# Side-chain swaps in an antibody Fv against a DUF3887 protein

The target was a DUF3887 domain-containing protein from Nocardiaceae.

Target sequence: MDKTTLPGAEARALDLFDLITTSQFEAAGADFDETMTEKLPTDTLANNWAQAISQVGEYDGAGTPTVRRQGDYTVVDIPLRFEAGELVGRVAFQRDGKITGLFFLNPDFVKQH

Starting Fv, numbered sequentially along each chain: VH: EVQLQQSGPELVKPGASVKVSCKASGYTFTRALMYWVKQSHGKSLEWIGYIGPKRGKTSYNQKFKGKATLTVDKSSSTAFMHLNSLTSEDSAVYYCARRYWSESGLIDYWGQGTSVTVSS VL: DIVLTQSPASLAVSLGQRATISCKASQSIEAGFLFSLNWYQQKPGQPPKLLIYAASFRASAIPARFSGSGSGTDFTLNIHPVQEEDAATYYCQQWFNLPITFGGGTKLEIK

Predicted complex (target, then binder):
Amino acid sequence: MDKTTLPGAEARALDLFDLITTSQFEAAGADFDETMTEKLPTDTLANNWAQAISQVGEYDGAGTPTVRRQGDYTVVDIPLRFEAGELVGRVAFQRDGKITGLFFLNPDFVKQH
Amino acid sequence: EVQLQQSGPELVKPGASVKVSCKASGYTFTRALMYWVKQSHGKSLEWIGYIGPKRGKTSYNQKFKGKATLTVDKSSSTAFMHLNSLTSEDSAVYYCARRYWSESGLIDYWGQGTSVTVSS
Amino acid sequence: DIVLTQSPASLAVSLGQRATISCKASQSIEAGFLFSLNWYQQKPGQPPKLLIYAASFRASAIPARFSGSGSGTDFTLNIHPVQEEDAATYYCQQWFNLPITFGGGTKLEIK
């Protein structure tokens, strides 16, 4: 039984959101797997971030990450604080350490799932 | 109790300017975005823009750039929309609305509206 | 700009029956990080009131007779059973892209 999460996943997820929130979108994508690179090229990631900002305002910092094993993935959830609300940033890592998922979720969605 | 109290009706002449106020109470003014929406008689709603009260950052619908200017006064918890160079096309009801994401979902409140009538 | 087309423009529904209102977007609005389709109710002389956000989530204190569904370009608001206080104009709104846009409205009358 392997319930072990990827070592250092919390710190890597925080670093990823630091890059996104400082508009360093090319660097943010450096550890994306092939599927993520196709889904979220630099300009798409930038546009999706701008859409989030238009709803919640300027970024105001991160809260305490939580980490769990989900199948073959390590999932890190981070509370992200904004001027006009809170979102959950979710990062999914493969066992080899590449990023296979990146989401900005409303808290209602996270509570239901 | 959250309230957005807008200033009263305006009857103005073409070419004039008007400043609509929206006084907020019942929440921390800097923790929500303030949106402005136009509703012309017999027409749907049009988004004008938003302002983030903490730093005064704005985003405008391109249609209203140059027409509308959004500002805030944090000390009075009041948002303002300035409309310049008024024409009959600007006659409408104007709403302020605040929106934020909470743990209980999307929260959305609107002011009562301010009627602006432009007549010669 | 994303255009939202509502249908019908008006409808009359008997008390206790079902009202169904459609909103079609000029392009898919499912690809963003956040929710993108809301429903509002507006009664005469009042500001709009949020009913549904993220296509299907009821806003606080909204009765269960209001429900939303749909995805991509096709969205629906259902009101069942319709009550007298539901007479109003209903608007869909998208926040997938700026500028934020609204549908043209659907007037519901109780016959």
């Amino acid at each position: 039984m392997d319930k072990t999460t990827l070592p250092g996943a919390e710190a890597r997820a925080l670093d990823l959101f630091d890059l996104i929130t400082t508009s360093q979108f090319e660097a943010a994508g450096a550890d994306f797997d092939e599927t993520m690179t196709e889904k979220l090229p630099t300009d798409t990631l930038a546009n999706n971030w701008a859409q989030a900002i238009s709803q919640v305002g300027e970024y105001d910092g991160a809260g305490t990450p939580t980490v769990r094993r989900q199948g073959d993935y390590t999932v890190v959830d981070i509370p992200l604080r904004f001027e006009a609300g809170e979102l959950v940033g979710r990062v999914a890592f493969q066992r080899d350490g590449k990023i296979t998922g990146l989401f900005f979720l409303n808290p209602d969605f996270v509570k239901q799932h | 109790e959250v309230q957005l109290q807008q200033s009263g009706p305006e009857l103005v002449k073409p070419g004039a300017s008007v400043k609509v106020s929206c006084k907020a109470s019942g929440y921390t003014f800097t923790r929500a975005l303030m949106y402005w929406v136009k509703q012309s008689h017999g027409k749907s709603l049009e988004w004008i823009g938003y302002i983030g009260p903490k730093r005064g950052k704005t985003s405008y619908n391109q249609k209203f750039k140059g027409k509308a200017t959004l500002t805030v006064d944090k000390s009075s918890s009041t948002a303002f929309m300035h409309l310049n160079s008024l024409t009959s096309e600007d006659s409408a009801v104007y709403y302020c609305a605040r929106r934020y994401w909470s743990e209980s979902g999307l929260i959305d409140y609107w002011g009562q509206g301010t009627s602006v009538t432009v007549s010669s | 700009d994303i255009v939202l087309t509502q249908s019908p423009a008006s409808l009359a529904v008997s008390l206790g029956q079902r009202a169904t209102i459609s909103c079609k977007a000029s392009q898919s609005i499912e690809a963003g990080f956040l929710f993108s389709l809301n429903w509002y109710q507006q009664k005469p002389g009042q500001p709009p009131k949020l009913l549904i956000y993220a296509a299907s989530f009821r806003a606080s204190a909204i009765p269960a007779r209001f429900s939303g569904s749909g995805s991509g370009t096709d969205f629906t608001l259902n009101i069942h059973p319709v009550q007298e206080e539901d007479a109003a104009t209903y608007y869909c709104q998208q926040w997938f892209n700026l500028p934020i846009t609204f549908g043209g409205g659907t007037k519901l009358e109780i016959k």

All structures and binding effects described here were computed, not measured.

## VH tyrosine 50 and lysine 57 to phenylalanine

With both CDR-H2 residues swapped to phenylalanine, computed binding went down. VH Phe50 still lay against target Ser54, but VH Phe57 gave up the lysine's faint contact with target Glu58. The salt bridge from VH Lys54 to target Asp60 also broke. Neither swap could be blamed alone.

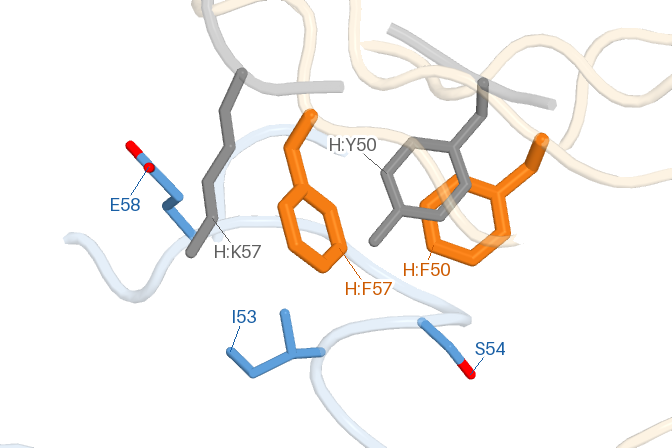
VH positions 50 and 57 changed to phenylalanine near target Ser54 and Glu58, with old side chains gray, new ones orange and target residues blue. Throughout, dashed lines are the polar contacts of just the one model drawn; the text counts only contacts that most of the models share.

## VH arginine 31 to leucine and leucine 33 to isoleucine

This CDR-H1 pair came out far behind the starting design in the prediction. VH Leu33 had rested on target Val56, Gly57 and Ala84, while VH Arg31 grazed target Glu83 and Ala84. The variant could not be placed reliably on the target, leaving no new contacts to interpret.

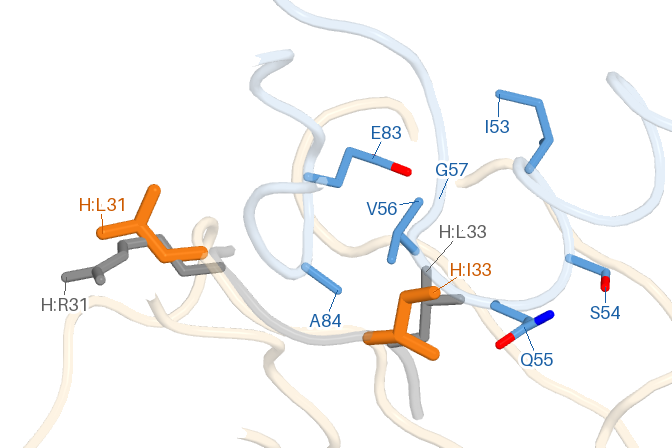
VH arginine 31 to leucine and leucine 33 to isoleucine, with target Val56, Gly57, Glu83 and Ala84.

## VH alanine 32 to glycine and VL leucine 34 to isoleucine

Predicted affinity increased with these swaps, and the variant became the working design. In CDR-H1, Gly32 formed a main-chain hydrogen bond with target Glu83, perhaps because losing the methyl group let the loop settle closer. In CDR-L1, Ile34 held no lasting contact where leucine had met target Ala52, Gln55, Leu87 and Phe104. This variant did not separate the two contributions.

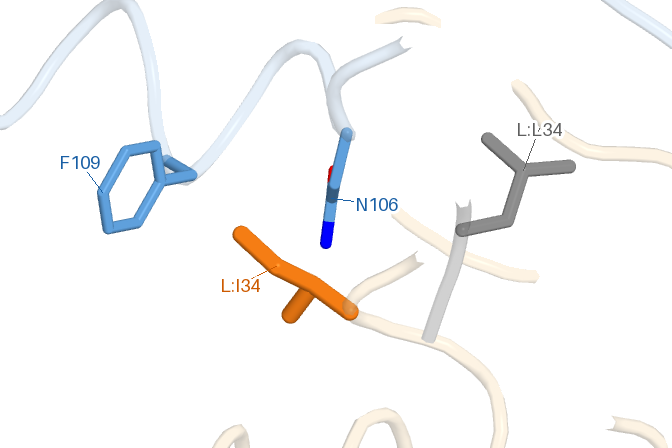
VL leucine 34 to isoleucine near target Asn106 and Phe109, with the old binder superposed on the new pose.

## VH tryptophan 101 to leucine

Leucine at this CDR-H3 position left computed binding about level, and tryptophan stayed. The main-chain hydrogen bond to target Ala84 survived, the one to Glu86 disappeared, and packing moved from target Asn106 to Pro107. The indole ring itself seemed dispensable.

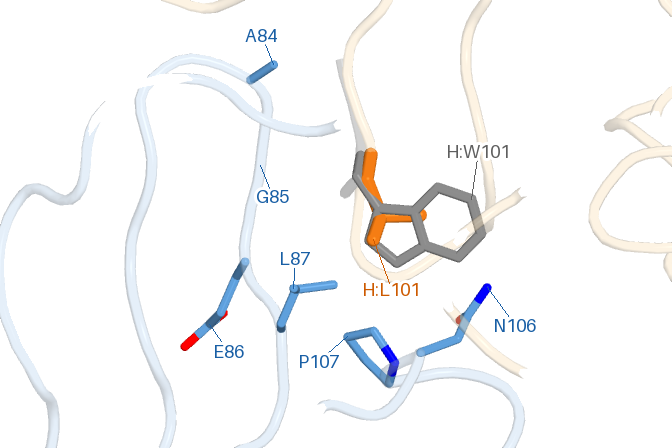
VH tryptophan 101 to leucine, with target Ala84, Glu86, Asn106 and Pro107.

## VL phenylalanine 96 to serine

The predicted effect of this CDR-L3 swap was positive, and serine joined the working design. Old and new residues alike only skimmed target Gln51 and Gln55, so the contacts did not explain the gain.

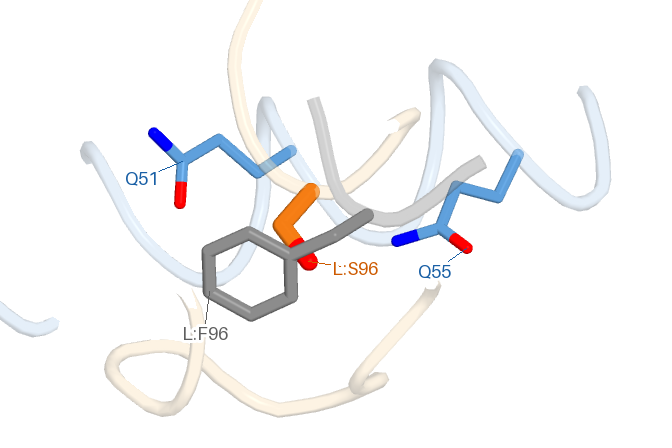
VL phenylalanine 96 to serine, with target Gln51 and Gln55.

## VH leucine 33 to arginine

Arginine here made the Fv far less likely to bind, by the model. Leucine had sat against target Gln55 and Ala84. Arginine kept the latter contact and added a salt bridge to target Glu83 and a hydrogen bond to the Ser54 backbone. However, VH Arg31 parted from target Glu86, and VH Glu103 from target Pro107 and Asp108. The new bonds may not have repaid the cost of fitting a long, charged group into this site.

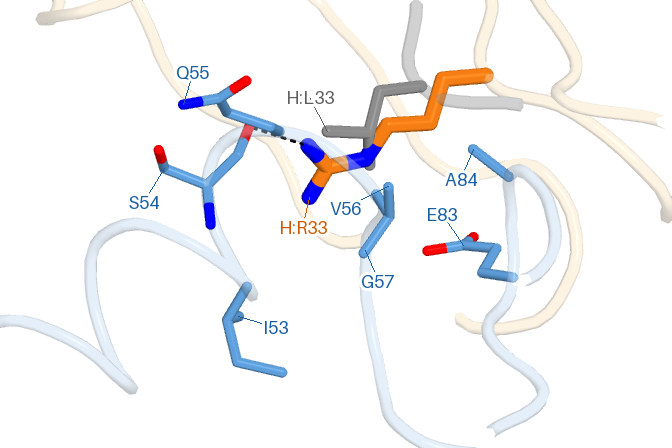
VH leucine 33 to arginine, with target Ser54, Gly57, Glu83 and Ala84.

## VL phenylalanine 33 to glycine

Removing this CDR-L1 side chain sent computed binding sharply down. The ring had occupied a largely hydrophobic patch formed by target Leu40, Leu45, Asn48, Trp49, Ala52, Leu102 and Phe104. Glycine merely brushed target Asn106, so lost nonpolar burial was the likely cause.

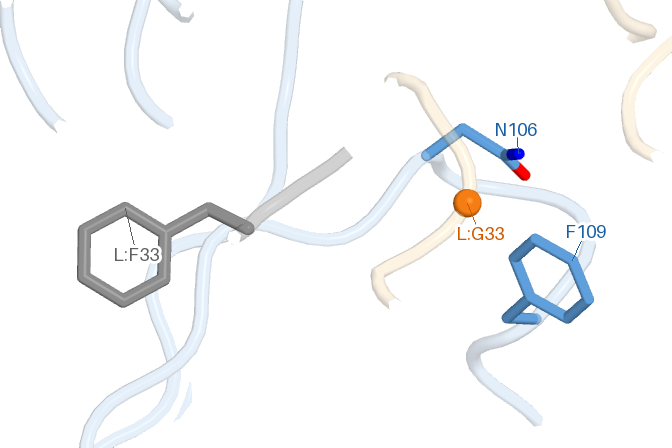
VL phenylalanine 33 to glycine near target Asn106 and Phe109, with the old binder superposed on the new pose.

## VH arginine 31 to lysine

Predicted affinity hardly changed with lysine, which was not carried forward. The arginine's salt bridge to target Glu86 gave way to a glancing contact with Glu83, suggesting that the bridge contributed little.

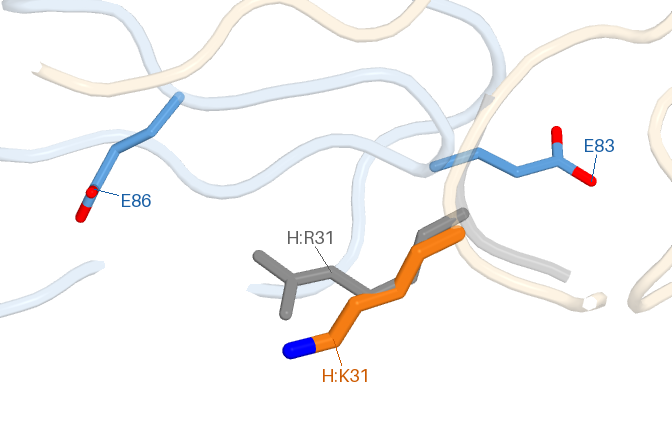
VH arginine 31 to lysine, with target Glu83 and Glu86.

## VH tyrosine 50 to asparagine and tryptophan 101 to lysine

Together, these swaps came out behind in the prediction. VH Asn50 scarcely reached target Ser54, where tyrosine had rested. VH Lys101 gained a salt bridge to target Asp108 but lacked the tryptophan's packing against Val56, Leu87 and Asn106. The whole pose also shifted, and the loss could not be assigned to either swap.

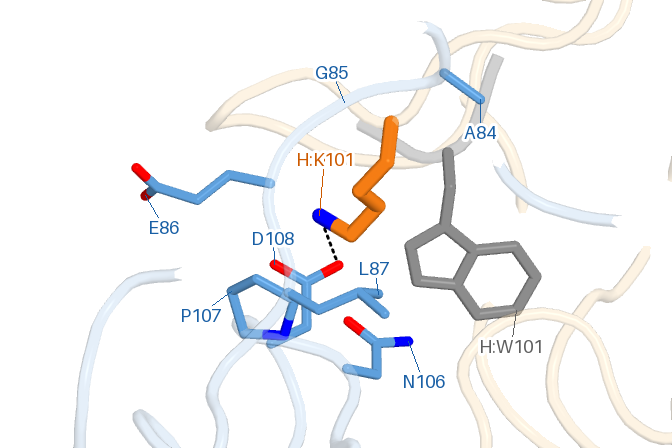
VH tryptophan 101 to lysine, with target Ala84, Leu87, Asn106 and Asp108.

## VL phenylalanine 33 to isoleucine

With isoleucine at this position, predicted affinity decreased. Of the patch the ring had covered, only target Asn48 and Phe104 stayed in contact. The penalty was milder than with glycine, consistent with a site that rewarded hydrophobic bulk.

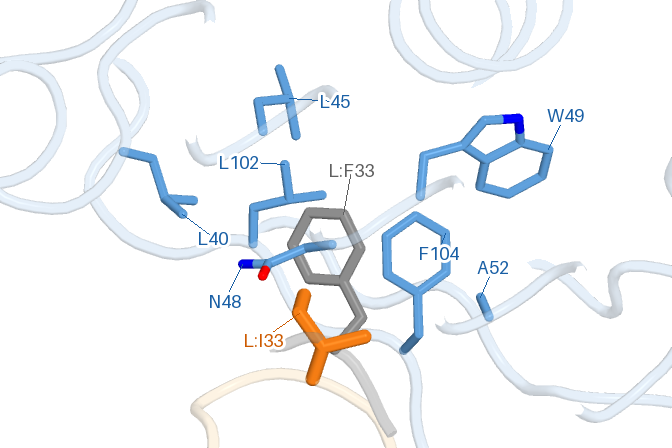
VL phenylalanine 33 to isoleucine, with target Leu40, Leu45, Asn48, Trp49 and Phe104.

## VH arginine 99 to tryptophan

This CDR-H3 swap had a strongly negative predicted effect. Arginine had only grazed target Gln55 and Ala84, and tryptophan found no steady partner. Elsewhere, VH Leu33 left target Ala84 and VH Lys54 lost its bridge to target Asp60. The bulky ring may have disturbed the surrounding loops.

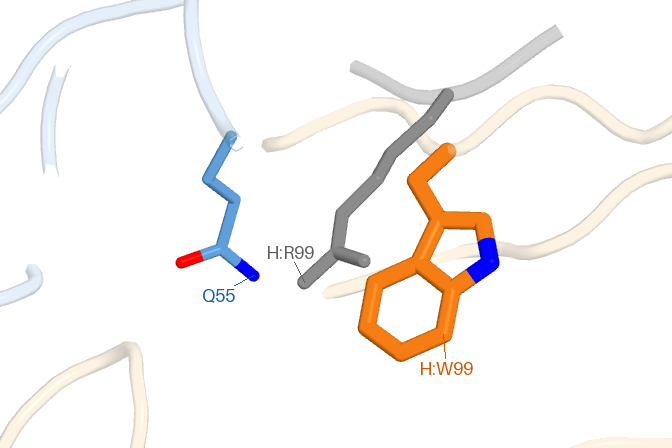
VH arginine 99 to tryptophan, with target Gln55.

## VL glycine 32 to asparagine

By the model, the variant with asparagine in CDR-L1 was less likely to bind. Contacts were marginal, with target Asn48 and Gln51 before and Asn48 and Phe104 after, and offered little explanation. Glycine's flexible backbone may have helped seat the adjacent VL Phe33.

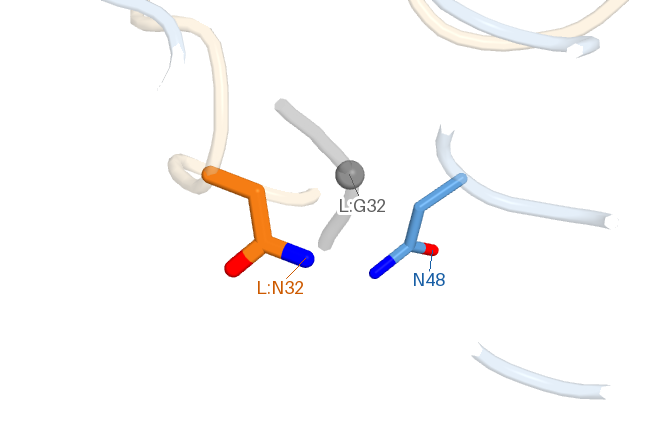
VL glycine 32 to asparagine near target Asn48, with the old binder superposed on the new pose.

## VH tyrosine 100 to serine

Computed binding went down steeply when this CDR-H3 tyrosine became serine. Its ring had lain across target Ala84 and Gly85, whereas serine hardly reached Ala84. Such small target residues leave the backbone exposed, which probably suited a flat aromatic cover.

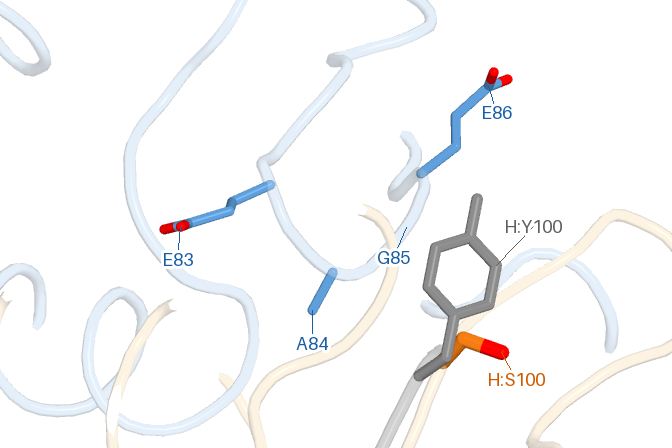
VH tyrosine 100 to serine, with target Glu83, Ala84, Gly85 and Glu86.

## VH glycine 52 to phenylalanine

Phenylalanine at this CDR-H2 position came out ahead in the prediction and entered the working design. Glycine had made only slight contact with target Glu83, but the ring settled against Val56, Gly57, Glu83 and Ala84, apparently filling a vacant space. VH Arg55 also gained contacts with target Glu83, and VL Tyr53 replaced VH Glu103 in hydrogen bonding to target Asp108.

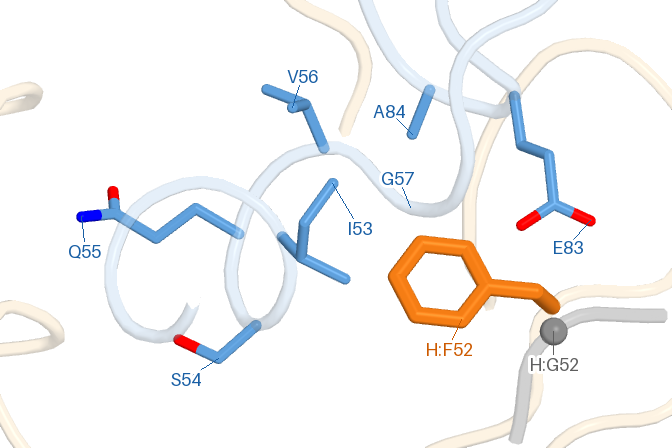
VH glycine 52 to phenylalanine, with target Val56, Gly57, Glu83 and Ala84.

## VL isoleucine 34 to leucine

Restoring leucine had an essentially neutral predicted effect, so isoleucine remained. In this background, either isomer nestled against target Ala52, Gln55, Val56 and Leu87 and made backbone hydrogen bonds to Gln51 and Gln55. The tie hinted that VH Gly32 had driven the earlier paired gain, although the design had changed since.

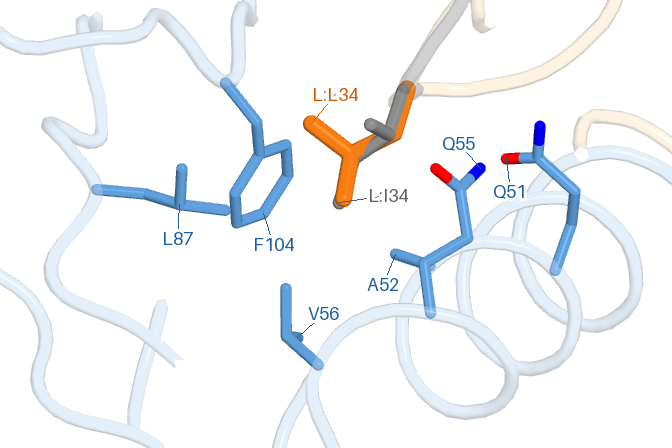
VL isoleucine 34 to leucine, with target Gln51, Ala52, Gln55, Val56 and Leu87.

## The combined swaps

The best design carried VH alanine 32 to glycine, VH glycine 52 to phenylalanine, VL leucine 34 to isoleucine and VL phenylalanine 96 to serine. It came out far ahead of the start in the prediction, with a confidently modelled interface.

Final Fv: VH: EVQLQQSGPELVKPGASVKVSCKASGYTFTRGLMYWVKQSHGKSLEWIGYIFPKRGKTSYNQKFKGKATLTVDKSSSTAFMHLNSLTSEDSAVYYCARRYWSESGLIDYWGQGTSVTVSS VL: DIVLTQSPASLAVSLGQRATISCKASQSIEAGFIFSLNWYQQKPGQPPKLLIYAASFRASAIPARFSGSGSGTDFTLNIHPVQEEDAATYYCQQWSNLPITFGGGTKLEIK

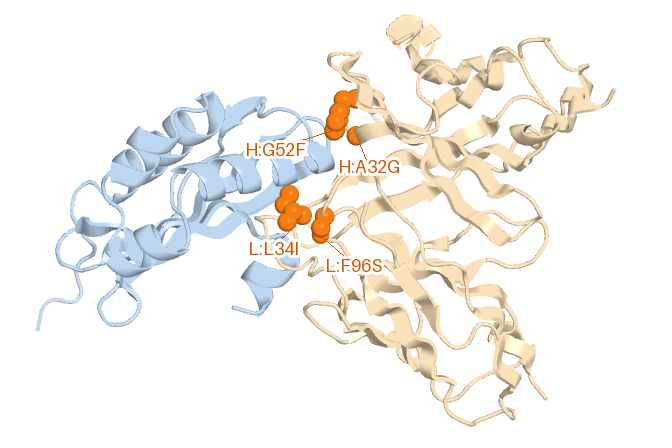
The final complex, with the target pale blue, the binder pale orange and side chains that differ from the start as orange spheres.

## What the target wanted from a binder

The predictions favored aromatic rings at VL 33, in the hydrophobic patch around target Trp49 and Phe104; at VH 100, over target Ala84 and Gly85; and at VH 52, between target Val56 and Glu83. Leucine suited VH 33, either leucine or isoleucine served at VL 34, and tryptophan or leucine at VH 101. Small residues were preferred at VL 32 (glycine), VL 96 (serine) and probably VH 32 (glycine). Basic VH Lys54 and Arg55 paired with the target's acidic Glu58, Asp60 and Glu83, though neither was varied.

The predictions disfavored shrinking the rings at VL 33 or VH 100, and placing arginine at VH 33, tryptophan at VH 99 or asparagine at VL 32. Trading hydrophobic side chains for new salt bridges did not pay in the variants tried.